The target was methylated-DNA--[protein]-cysteine S-methyltransferase from an unclassified member of the Caldilineaceae.

Target sequence: MSAALTSESSLPTGVVNFTTAPCRYGAVLVAATGKGICDVHLDTNRDELTESYRRSAKSAVIWVDGDEQPPWLTAVLNLAEDPTYAFDYPLDIQGTPFQTAVWKALRKIPAGQTTTYGALANSIGKPAAIRAVGAACGANRLALVIPCHRALRKGSGPLDYRWGKAIKQKILAAEAAWVFDSIKTMPQ
Starting nanobody, the first incumbent, numbered sequentially along the chain: QVKLEESGGGLVQAGRSLRLSCAASEHTSIINSMGWFRQAPGKERESVAVIIVAVGVASYADSVKGRFTISRDNAKKTLYLQMNSLKPEDTAVYYCAAQFQGERNFVSWGQGTQVTVSS

Folding the sequences together gives this model.
Amino acid sequence: MSAALTSESSLPTGVVNFTTAPCRYGAVLVAATGKGICDVHLDTNRDELTESYRRSAKSAVIWVDGDEQPPWLTAVLNLAEDPTYAFDYPLDIQGTPFQTAVWKALRKIPAGQTTTYGALANSIGKPAAIRAVGAACGANRLALVIPCHRALRKGSGPLDYRWGKAIKQKILAAEAAWVFDSIKTMPQ
Amino acid sequence: QVKLEESGGGLVQAGRSLRLSCAASEHTSIINSMGWFRQAPGKERESVAVIIVAVGVASYADSVKGRFTISRDNAKKTLYLQMNSLKPEDTAVYYCAAQFQGERNFVSWGQGTQVTVSS
Repeated sequence: MSAALTSESSLPTGVVNFTTAPCRYGAVLVAATGKGICDVHLDTNRDELTESYRRSAKSAVIWVDGDEQPPWLTAVLNLAEDPTYAFDYPLDIQGTPFQTAVWKALRKIPAGQTTTYGALANSIGKPAAIRAVGAACGANRLALVIPCHRALRKGSGPLDYRWGKAIKQKILAAEAAWVFDSIKTMPQ
Repeated sequence: QVKLEESGGGLVQAGRSLRLSCAASEHTSIINSMGWFRQAPGKERESVAVIIVAVGVASYADSVKGRFTISRDNAKKTLYLQMNSLKPEDTAVYYCAAQFQGERNFVSWGQGTQVTVSS
């Protein structure tokens, strides 16, 4: 994977099925267990996604032909195409109570909206934990599904994103276009 | 609530440029996005450009890509639209609007400024 994956997140146990597909941001890798989606990664280099995932996996990983469109791939591709897609496919993620609180708060942020790490920290009742919120965003294994691209550092500093700032910019541009399109017929 | 005031409109020959400005009054709510919209006579209001204020990421209507640039000076709380290579079909009333955090829609709008492009 070309994304600078951290080793901070827990990897799933058991058998993991995975595949890759092209998407509007380049390519996406999706992985699932019997319990649900456990990884979503983005990169412009599709072959590198596959190879990096195999190298990093601690569990048995089984390649699935993406042309068969397993339901977990379809759900992620729908979300990649439409940031307002009502994503309800089960997830198989594990994290600390703090990470889980941050990820749940992120999922409440609608497409076209952004927040700061400080506002997120405040929203989970831990206003002093700004740096830890940033670390939890970096530990997110589910691109798009847990929308950490919508969380920003306060100010005009550079973008941070587990899958690279260029991809974060593409996602935010797509969400800005969605906001643009949704107001075509808005009342005055 | 924020009060938005557009300026910089006027009559201009095709091929020339204009720069629109939108000043925002003091406000307590955090602005998520701002945008420029336009309405030509007899047509629906359409989006021209939108910017996510915190990161400066913008989206444009296809008809203006490469010619128009949206930007914001956060210190001055002023939104700009640089309009280059103007065409007669760009003739419209141009509106500035703001979307606040937690709101889906653009809810604060300016009064508009007329841009007229002559051939």

Every structure and every affinity described here was computed by a structure prediction model; nothing was measured at the bench.

The first variant carried two substitutions in the nanobody's CDR3, glycine 102 to aspartate and phenylalanine 106 to tyrosine. In the incumbent, the backbone of Gly102 hydrogen-bonded to target Gln113, while Phe106 packed against target Val179 and Ile183. Predicted affinity was essentially unchanged, and the incumbent stayed. The modelled pose shifted, and neither Asp102 nor Tyr106 kept a lasting contact. Binder Phe37 moved from target Ile183 to Phe180, and Val50 picked up Ala176 and Ala177, which may have offset the losses.

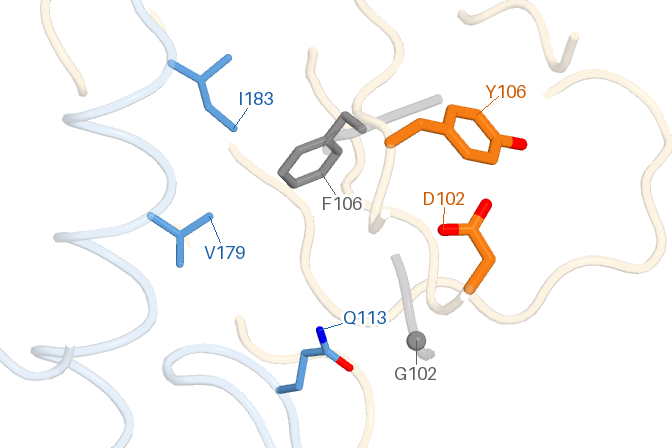
Close-up of phenylalanine 106 to tyrosine and glycine 102 to aspartate, with the old side chains in gray, the new ones in orange and target residues Gln113, Val179 and Ile183 in blue. In every panel, a dashed line is a polar contact in that particular model; the text follows the consensus of the predictions, so the two can differ.

Next came valine 50 to threonine in CDR2 together with glutamine 101 to isoleucine in CDR3. Val50 had packed against target Phe180, and the side chain of Gln101 had hydrogen-bonded to the backbone of target Thr114. Predicted affinity decreased, so neither substitution was kept. The model gave no reliable placement for the new residues. Threonine is more polar than valine and isoleucine cannot replace glutamine's hydrogen bond, so either change could have contributed.

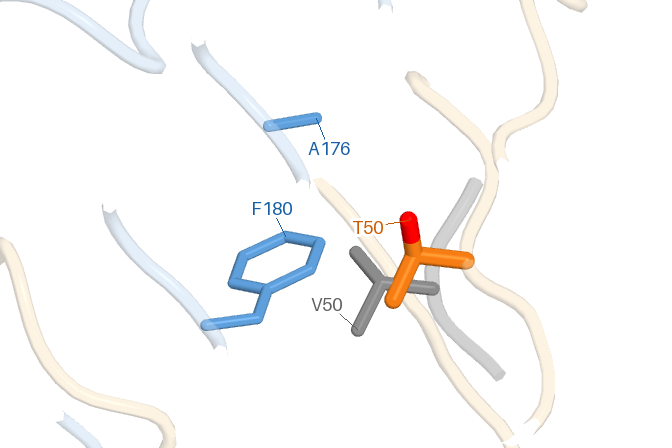
Close-up of valine 50 to threonine, with target residues Ala176 and Phe180.

Two CDR2 positions changed in the following variant: isoleucine 52 to glutamate and serine 59 to alanine. Ile52 had sat against target Leu172 and Ala176, and Ser59 against target Ala176 and Ala177. Predicted affinity was much lower, and the incumbent was retained. The new contacts could not be read with confidence. A likely contributor was the negative charge of Glu52, placed where a greasy side chain had met greasy neighbors, though the pair was not separated.

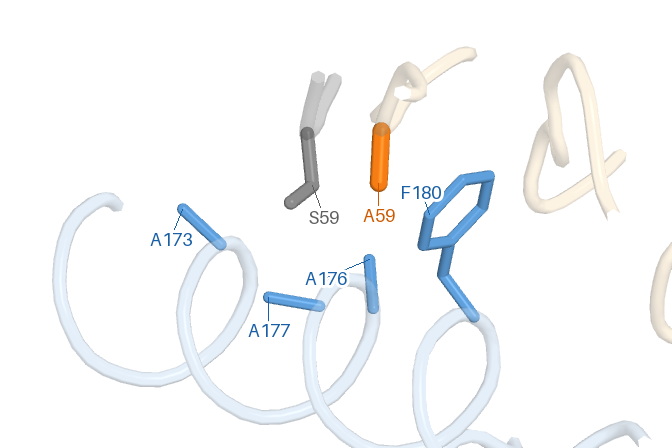
Close-up of serine 59 to alanine, with target residues Ala173, Ala176, Ala177 and Phe180.

Larger aromatic residues then entered CDR2, as valine 50 to tryptophan and isoleucine 52 to tyrosine. The incumbent's Val50 touched target Phe180; its Ile52 touched Leu172 and Ala176. Predicted affinity held level, and the incumbent remained in place. Trp50 now packed against target Ala176 and Val179. Tyr52 kept Leu172 and Ala176, reached Gly112 and Thr114, and hydrogen-bonded to the backbone of Ala176. Against that, Ser47 lost its hydrogen bond to the backbone of Phe180, and Ser59 and Ala61 each lost a packing contact. The new contacts probably did no more than balance the old.

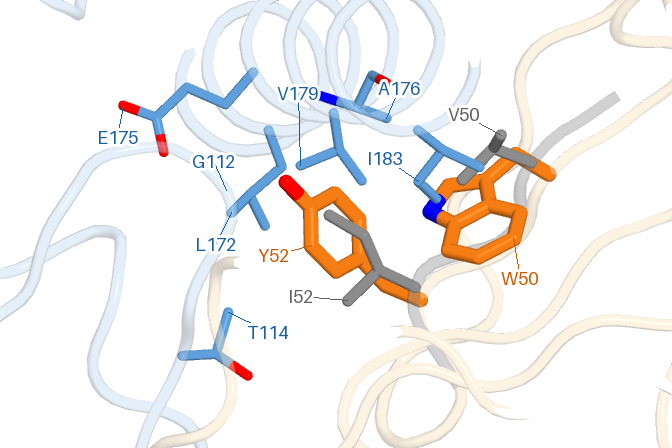
Close-up of isoleucine 52 to tyrosine and valine 50 to tryptophan, with target residues Gly112, Thr114, Leu172, Glu175, Ala176, Val179 and Ile183.

The next variant paired serine 59 to phenylalanine with glutamine 101 to histidine. Ser59 was the small CDR2 residue resting on target Ala176 and Ala177; Gln101, in CDR3, bonded to the backbone of Thr114. Predicted affinity fell sharply, and both substitutions were dropped. No dependable view of the new contacts was available. Phenylalanine is far bulkier than serine and may not have fitted, but the histidine could also have been at fault.

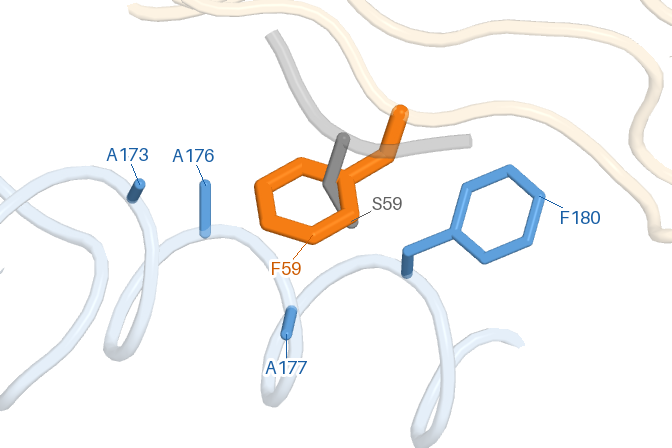
Close-up of serine 59 to phenylalanine, with target residues Ala173, Ala176, Ala177 and Phe180.

Tyrosine was then placed at two positions at once, as valine 50 to tyrosine and glutamine 101 to tyrosine. The residues replaced were again the one packed on target Phe180 and the one bonded to the backbone of Thr114. Predicted affinity was lower, leaving the incumbent unchanged. The modelled interface was too uncertain to show what either tyrosine did. Both are larger than the residues they replaced, which may have been hard to accommodate.

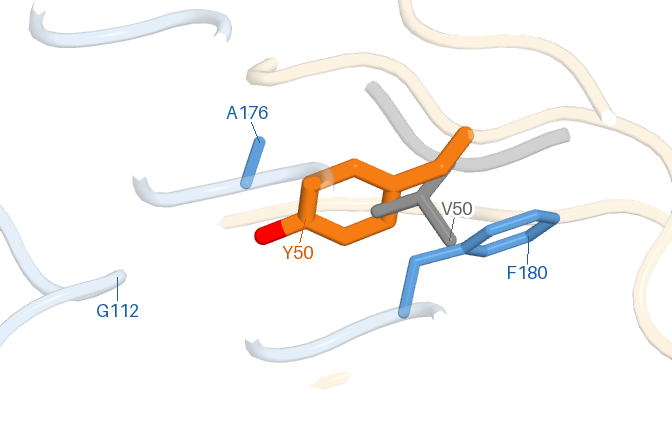
Close-up of valine 50 to tyrosine, with target residues Gly112, Ala176 and Phe180.

Asparagine 32 to serine, in CDR1, was combined with valine 57 to leucine, in CDR2. Asn32 had packed on target Gln113 and hydrogen-bonded to Thr114 and to the backbones of Gly112 and Thr114. Val57 had packed on Leu172 and Ala173. Predicted affinity was much lower, and the incumbent stood. The new contacts were unresolved. Serine is shorter than asparagine and lacks its amide, so it may have been unable to keep that hydrogen bonding.

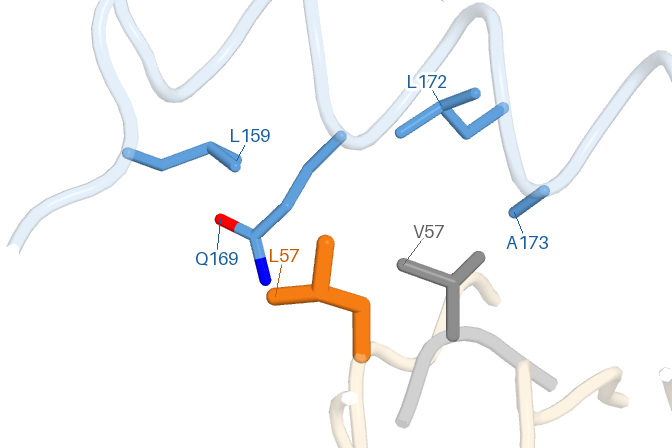
Close-up of valine 57 to leucine, with target residues Leu159, Gln169, Leu172 and Ala173.

Valine 57 to leucine was also made alone, at the same spot beside target Leu172 and Ala173. Predicted affinity decreased, and the incumbent was kept. Without a trustworthy pose, the contacts could not explain the drop, though leucine's different shape may have suited the site poorly. Because the drop was smaller than for the pair, Ser32 probably carried a cost of its own.

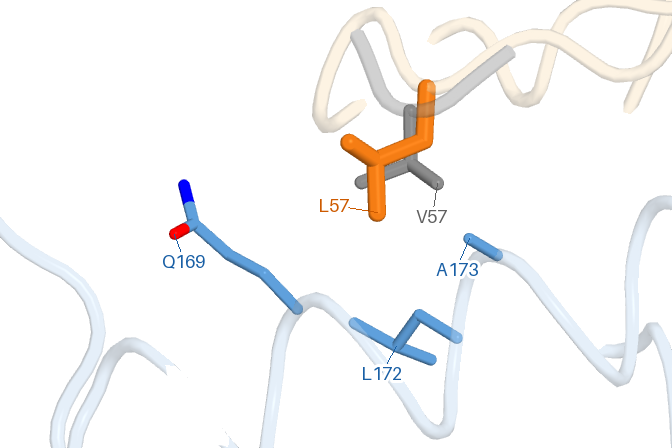
Close-up of valine 57 to leucine, with target residues Gln169, Leu172 and Ala173.

In CDR3, the substitution was glutamine 99 to valine. Gln99 had made only marginal contact with target Gly112, Gln113 and Val179. Predicted affinity increased greatly, and this variant became the incumbent. Val99 packed firmly on target Val179 and Phe180. The pose shifted too: Phe37 gained Phe180 and Lys184, and Val50 gained Ala176, while Ser47 lost its contacts with Phe180 and Ser59 its contact with Ala176. The likely reason is that a nonpolar side chain suited these nonpolar neighbors better than a polar amide.

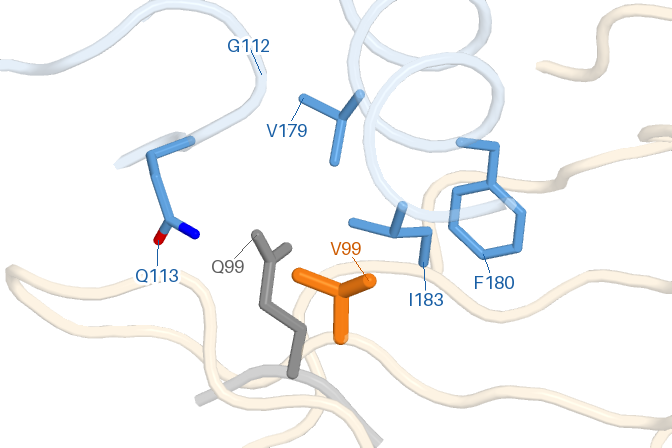
Close-up of glutamine 99 to valine, with target residues Gly112, Gln113, Val179, Phe180 and Ile183.

On that new background, valine 57 to isoleucine was joined by arginine 104 to proline in CDR3. Val57 now packed only on target Ala173, and Arg104 had no lasting target contact. Predicted affinity was higher, and both substitutions were carried forward. Ile57 touched Gln169, Leu172 and Ala173, a broader nonpolar contact that may have helped. Pro104 made no steady contact in this model, and its share is unknown. The gain came even though Asn32's hydrogen bonds were absent from the pose.

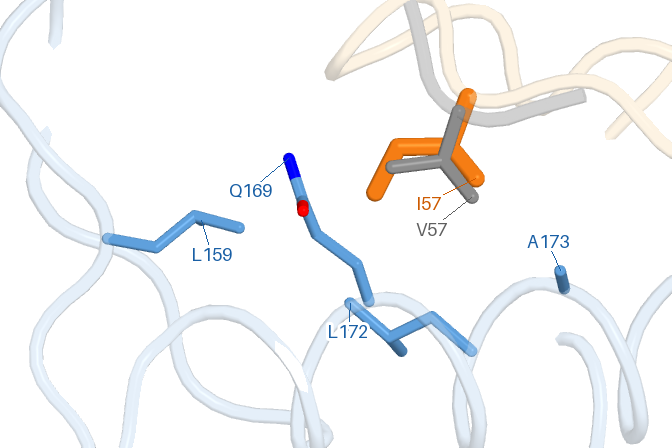
Close-up of valine 57 to isoleucine, with target residues Leu159, Gln169, Leu172 and Ala173.

Isoleucine 52 to leucine was a single substitution in CDR2, where Ile52 packed on target Leu172 and Ala176. Predicted affinity did not move appreciably, and the incumbent stayed. Leu52 kept Leu172 but lost Ala176, and Gln101 lost its contact with Gln113. The two side chains are similar in size and greasiness, which probably explains the near tie.

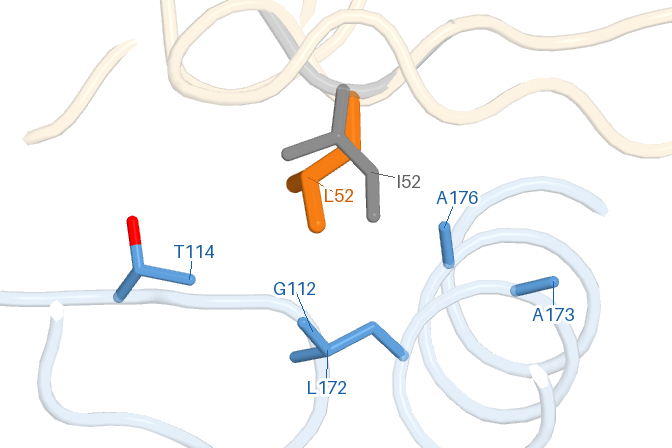
Close-up of isoleucine 52 to leucine, with target residues Gly112, Thr114, Leu172, Ala173 and Ala176.

Two CDR3 substitutions followed, glutamate 103 to aspartate and asparagine 105 to tyrosine. Glu103 had no steady target contact, and Asn105 only grazed Gln113. Predicted affinity increased, and the variant became the incumbent. Tyr105 packed on target Ile183, Asp103 met Gln113 only lightly, and Asn32's hydrogen bonds to Gly112 and Thr114 reappeared. The aromatic ring on a nonpolar residue is the likelier source of the gain, though the two substitutions were not tested apart.

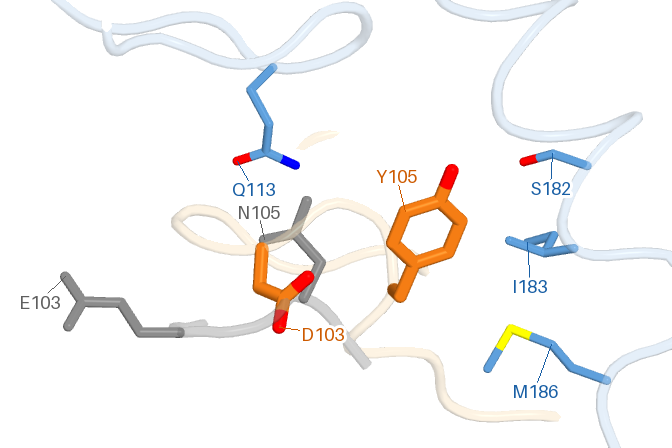
Close-up of asparagine 105 to tyrosine and glutamate 103 to aspartate, with target residues Gln113, Ser182, Ile183 and Met186.

Asparagine 32 to glutamine then tested CDR1 alone. Asn32 packed on target Gln113 and hydrogen-bonded to Thr114 and to the backbones of Gly112 and Thr114. Predicted affinity was lower, so Asn32 was retained. Gln32 still packed on Gln113 and bonded to the backbone of Thr114, but the other hydrogen bonds were gone. The same amide on a longer side chain apparently fitted less well.

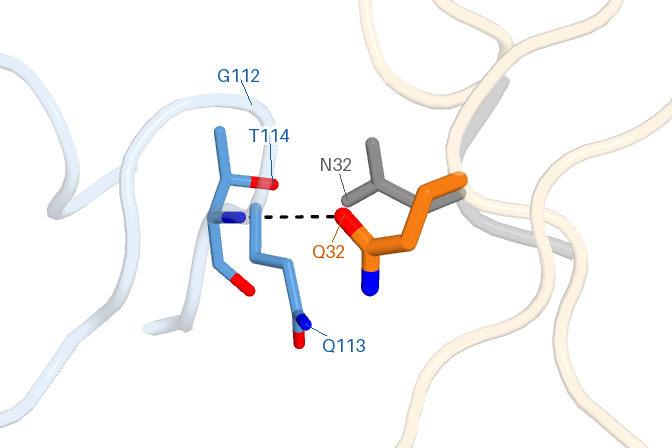
Close-up of asparagine 32 to glutamine, with target residues Gly112, Gln113 and Thr114.

Valine 55 to methionine in CDR2 was paired with glycine 102 to alanine in CDR3. Val55 packed on target Leu152, and Gly102 made its backbone hydrogen bond to Gln113. Predicted affinity dropped steeply, and neither substitution was adopted. Yet Met55 kept Leu152 and added Leu172, Ala102 preserved the backbone bond, and Ser47 gained a hydrogen bond to Asp181. Only Ile57's contact with Leu172 disappeared. These contacts do not account for so large a loss.

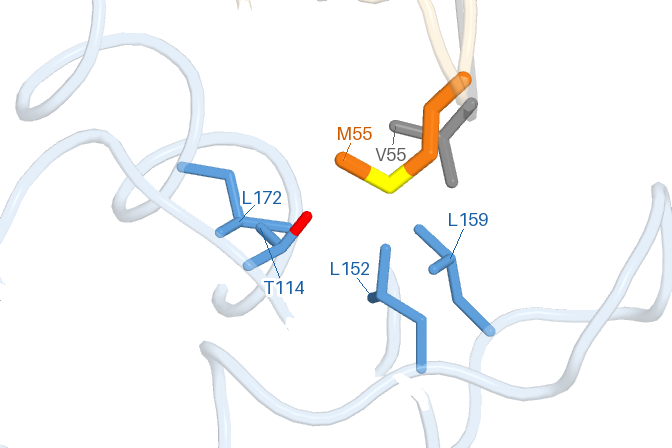
Close-up of valine 55 to methionine, with target residues Thr114, Leu152, Leu159 and Leu172.

Lysine next replaced two residues, as asparagine 32 to lysine and glycine 102 to lysine. Both originals engaged target Gln113, and Asn32 also bonded to Gly112 and Thr114. Predicted affinity was much lower, and the incumbent held. Neither lysine kept a steady contact, and Tyr105 exchanged its packing on Ile183 for a hydrogen bond to the backbone of Ala111. Two long, charged side chains probably could not replace a compact amide and a glycine.

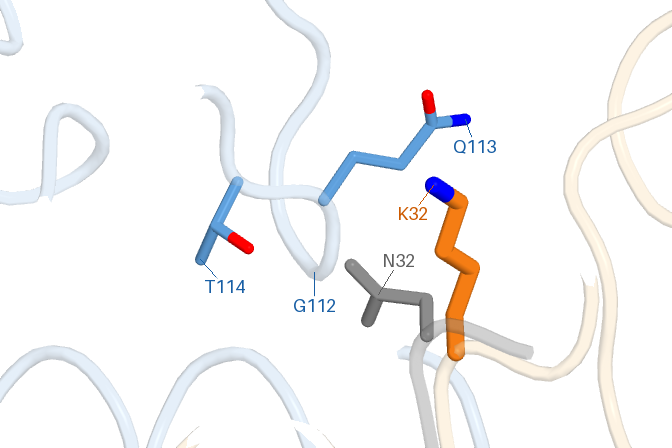
Close-up of asparagine 32 to lysine, with target residues Gly112, Gln113 and Thr114.

The last variant changed glycine 35 to proline, at the end of CDR1, where Gly35 only brushed target Phe180. Predicted affinity was far lower, and the substitution was rejected. Pro35 did pack on Phe180, but Val99 lost its own contact there. Proline is bulkier and more rigid than glycine, so it may have disturbed the surrounding structure.

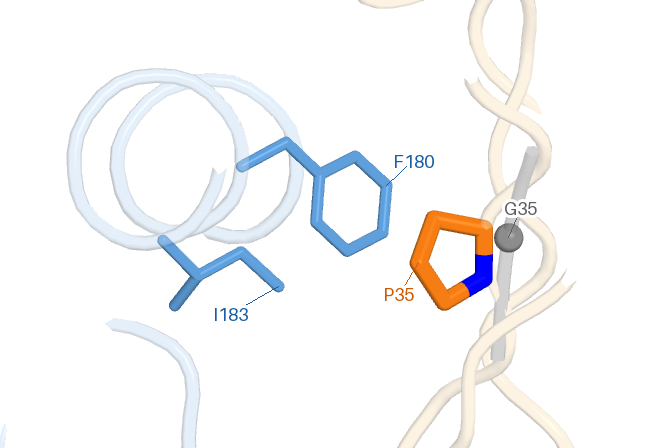
Close-up of glycine 35 to proline, with target residues Phe180 and Ile183.

The best design was therefore the incumbent carrying Ile57, Val99, Asp103, Pro104 and Tyr105, with a predicted affinity far above that of the starting nanobody.

Final sequence: QVKLEESGGGLVQAGRSLRLSCAASEHTSIINSMGWFRQAPGKERESVAVIIVAVGIASYADSVKGRFTISRDNAKKTLYLQMNSLKPEDTAVYYCAAVFQGDPYFVSWGQGTQVTVSS

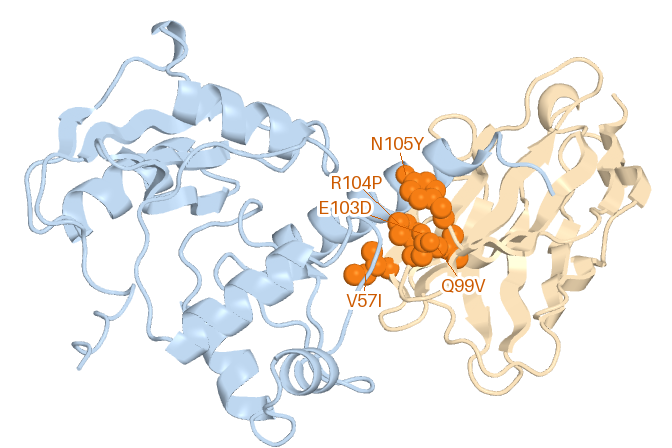
The whole final complex, with the target in pale blue, the binder in pale orange and the side chains that differ from the start as orange spheres.

Taken together, the predictions favor a binder that sets nonpolar side chains against the target's helical residues from Gln169 to Lys184 and a compact amide against its loop at Gly112 to Thr114. Position 99 gave the clearest lesson: valine, tested alone, was far better than glutamine beside Val179 and Phe180. At 57, isoleucine is favored and leucine is not, although isoleucine arrived with Pro104. At 105, tyrosine against Ile183 looks useful, with the caveat that Asp103 came with it.

Position 52 accepted leucine alone, and tyrosine alongside Trp50, without a clear change; glutamate appeared in a much weaker pair, so charge there is best avoided. Position 50 favors valine over threonine or tyrosine, though both were tested only with changes at 101, and tryptophan was tolerated alongside Tyr52.

Asparagine is the favored residue at 32: glutamine alone was worse, and serine and lysine appeared in much weaker pairs. Gln101 also seems worth keeping, since every pair that replaced it lost ground. Gly35 should stay, as proline was strongly disfavored. More tentatively, Ser59, Val55 and Gly102 are safer left alone: replacements at the first two appeared only in much weaker pairs, as did alanine and lysine at 102, although aspartate there was tolerated alongside Tyr106.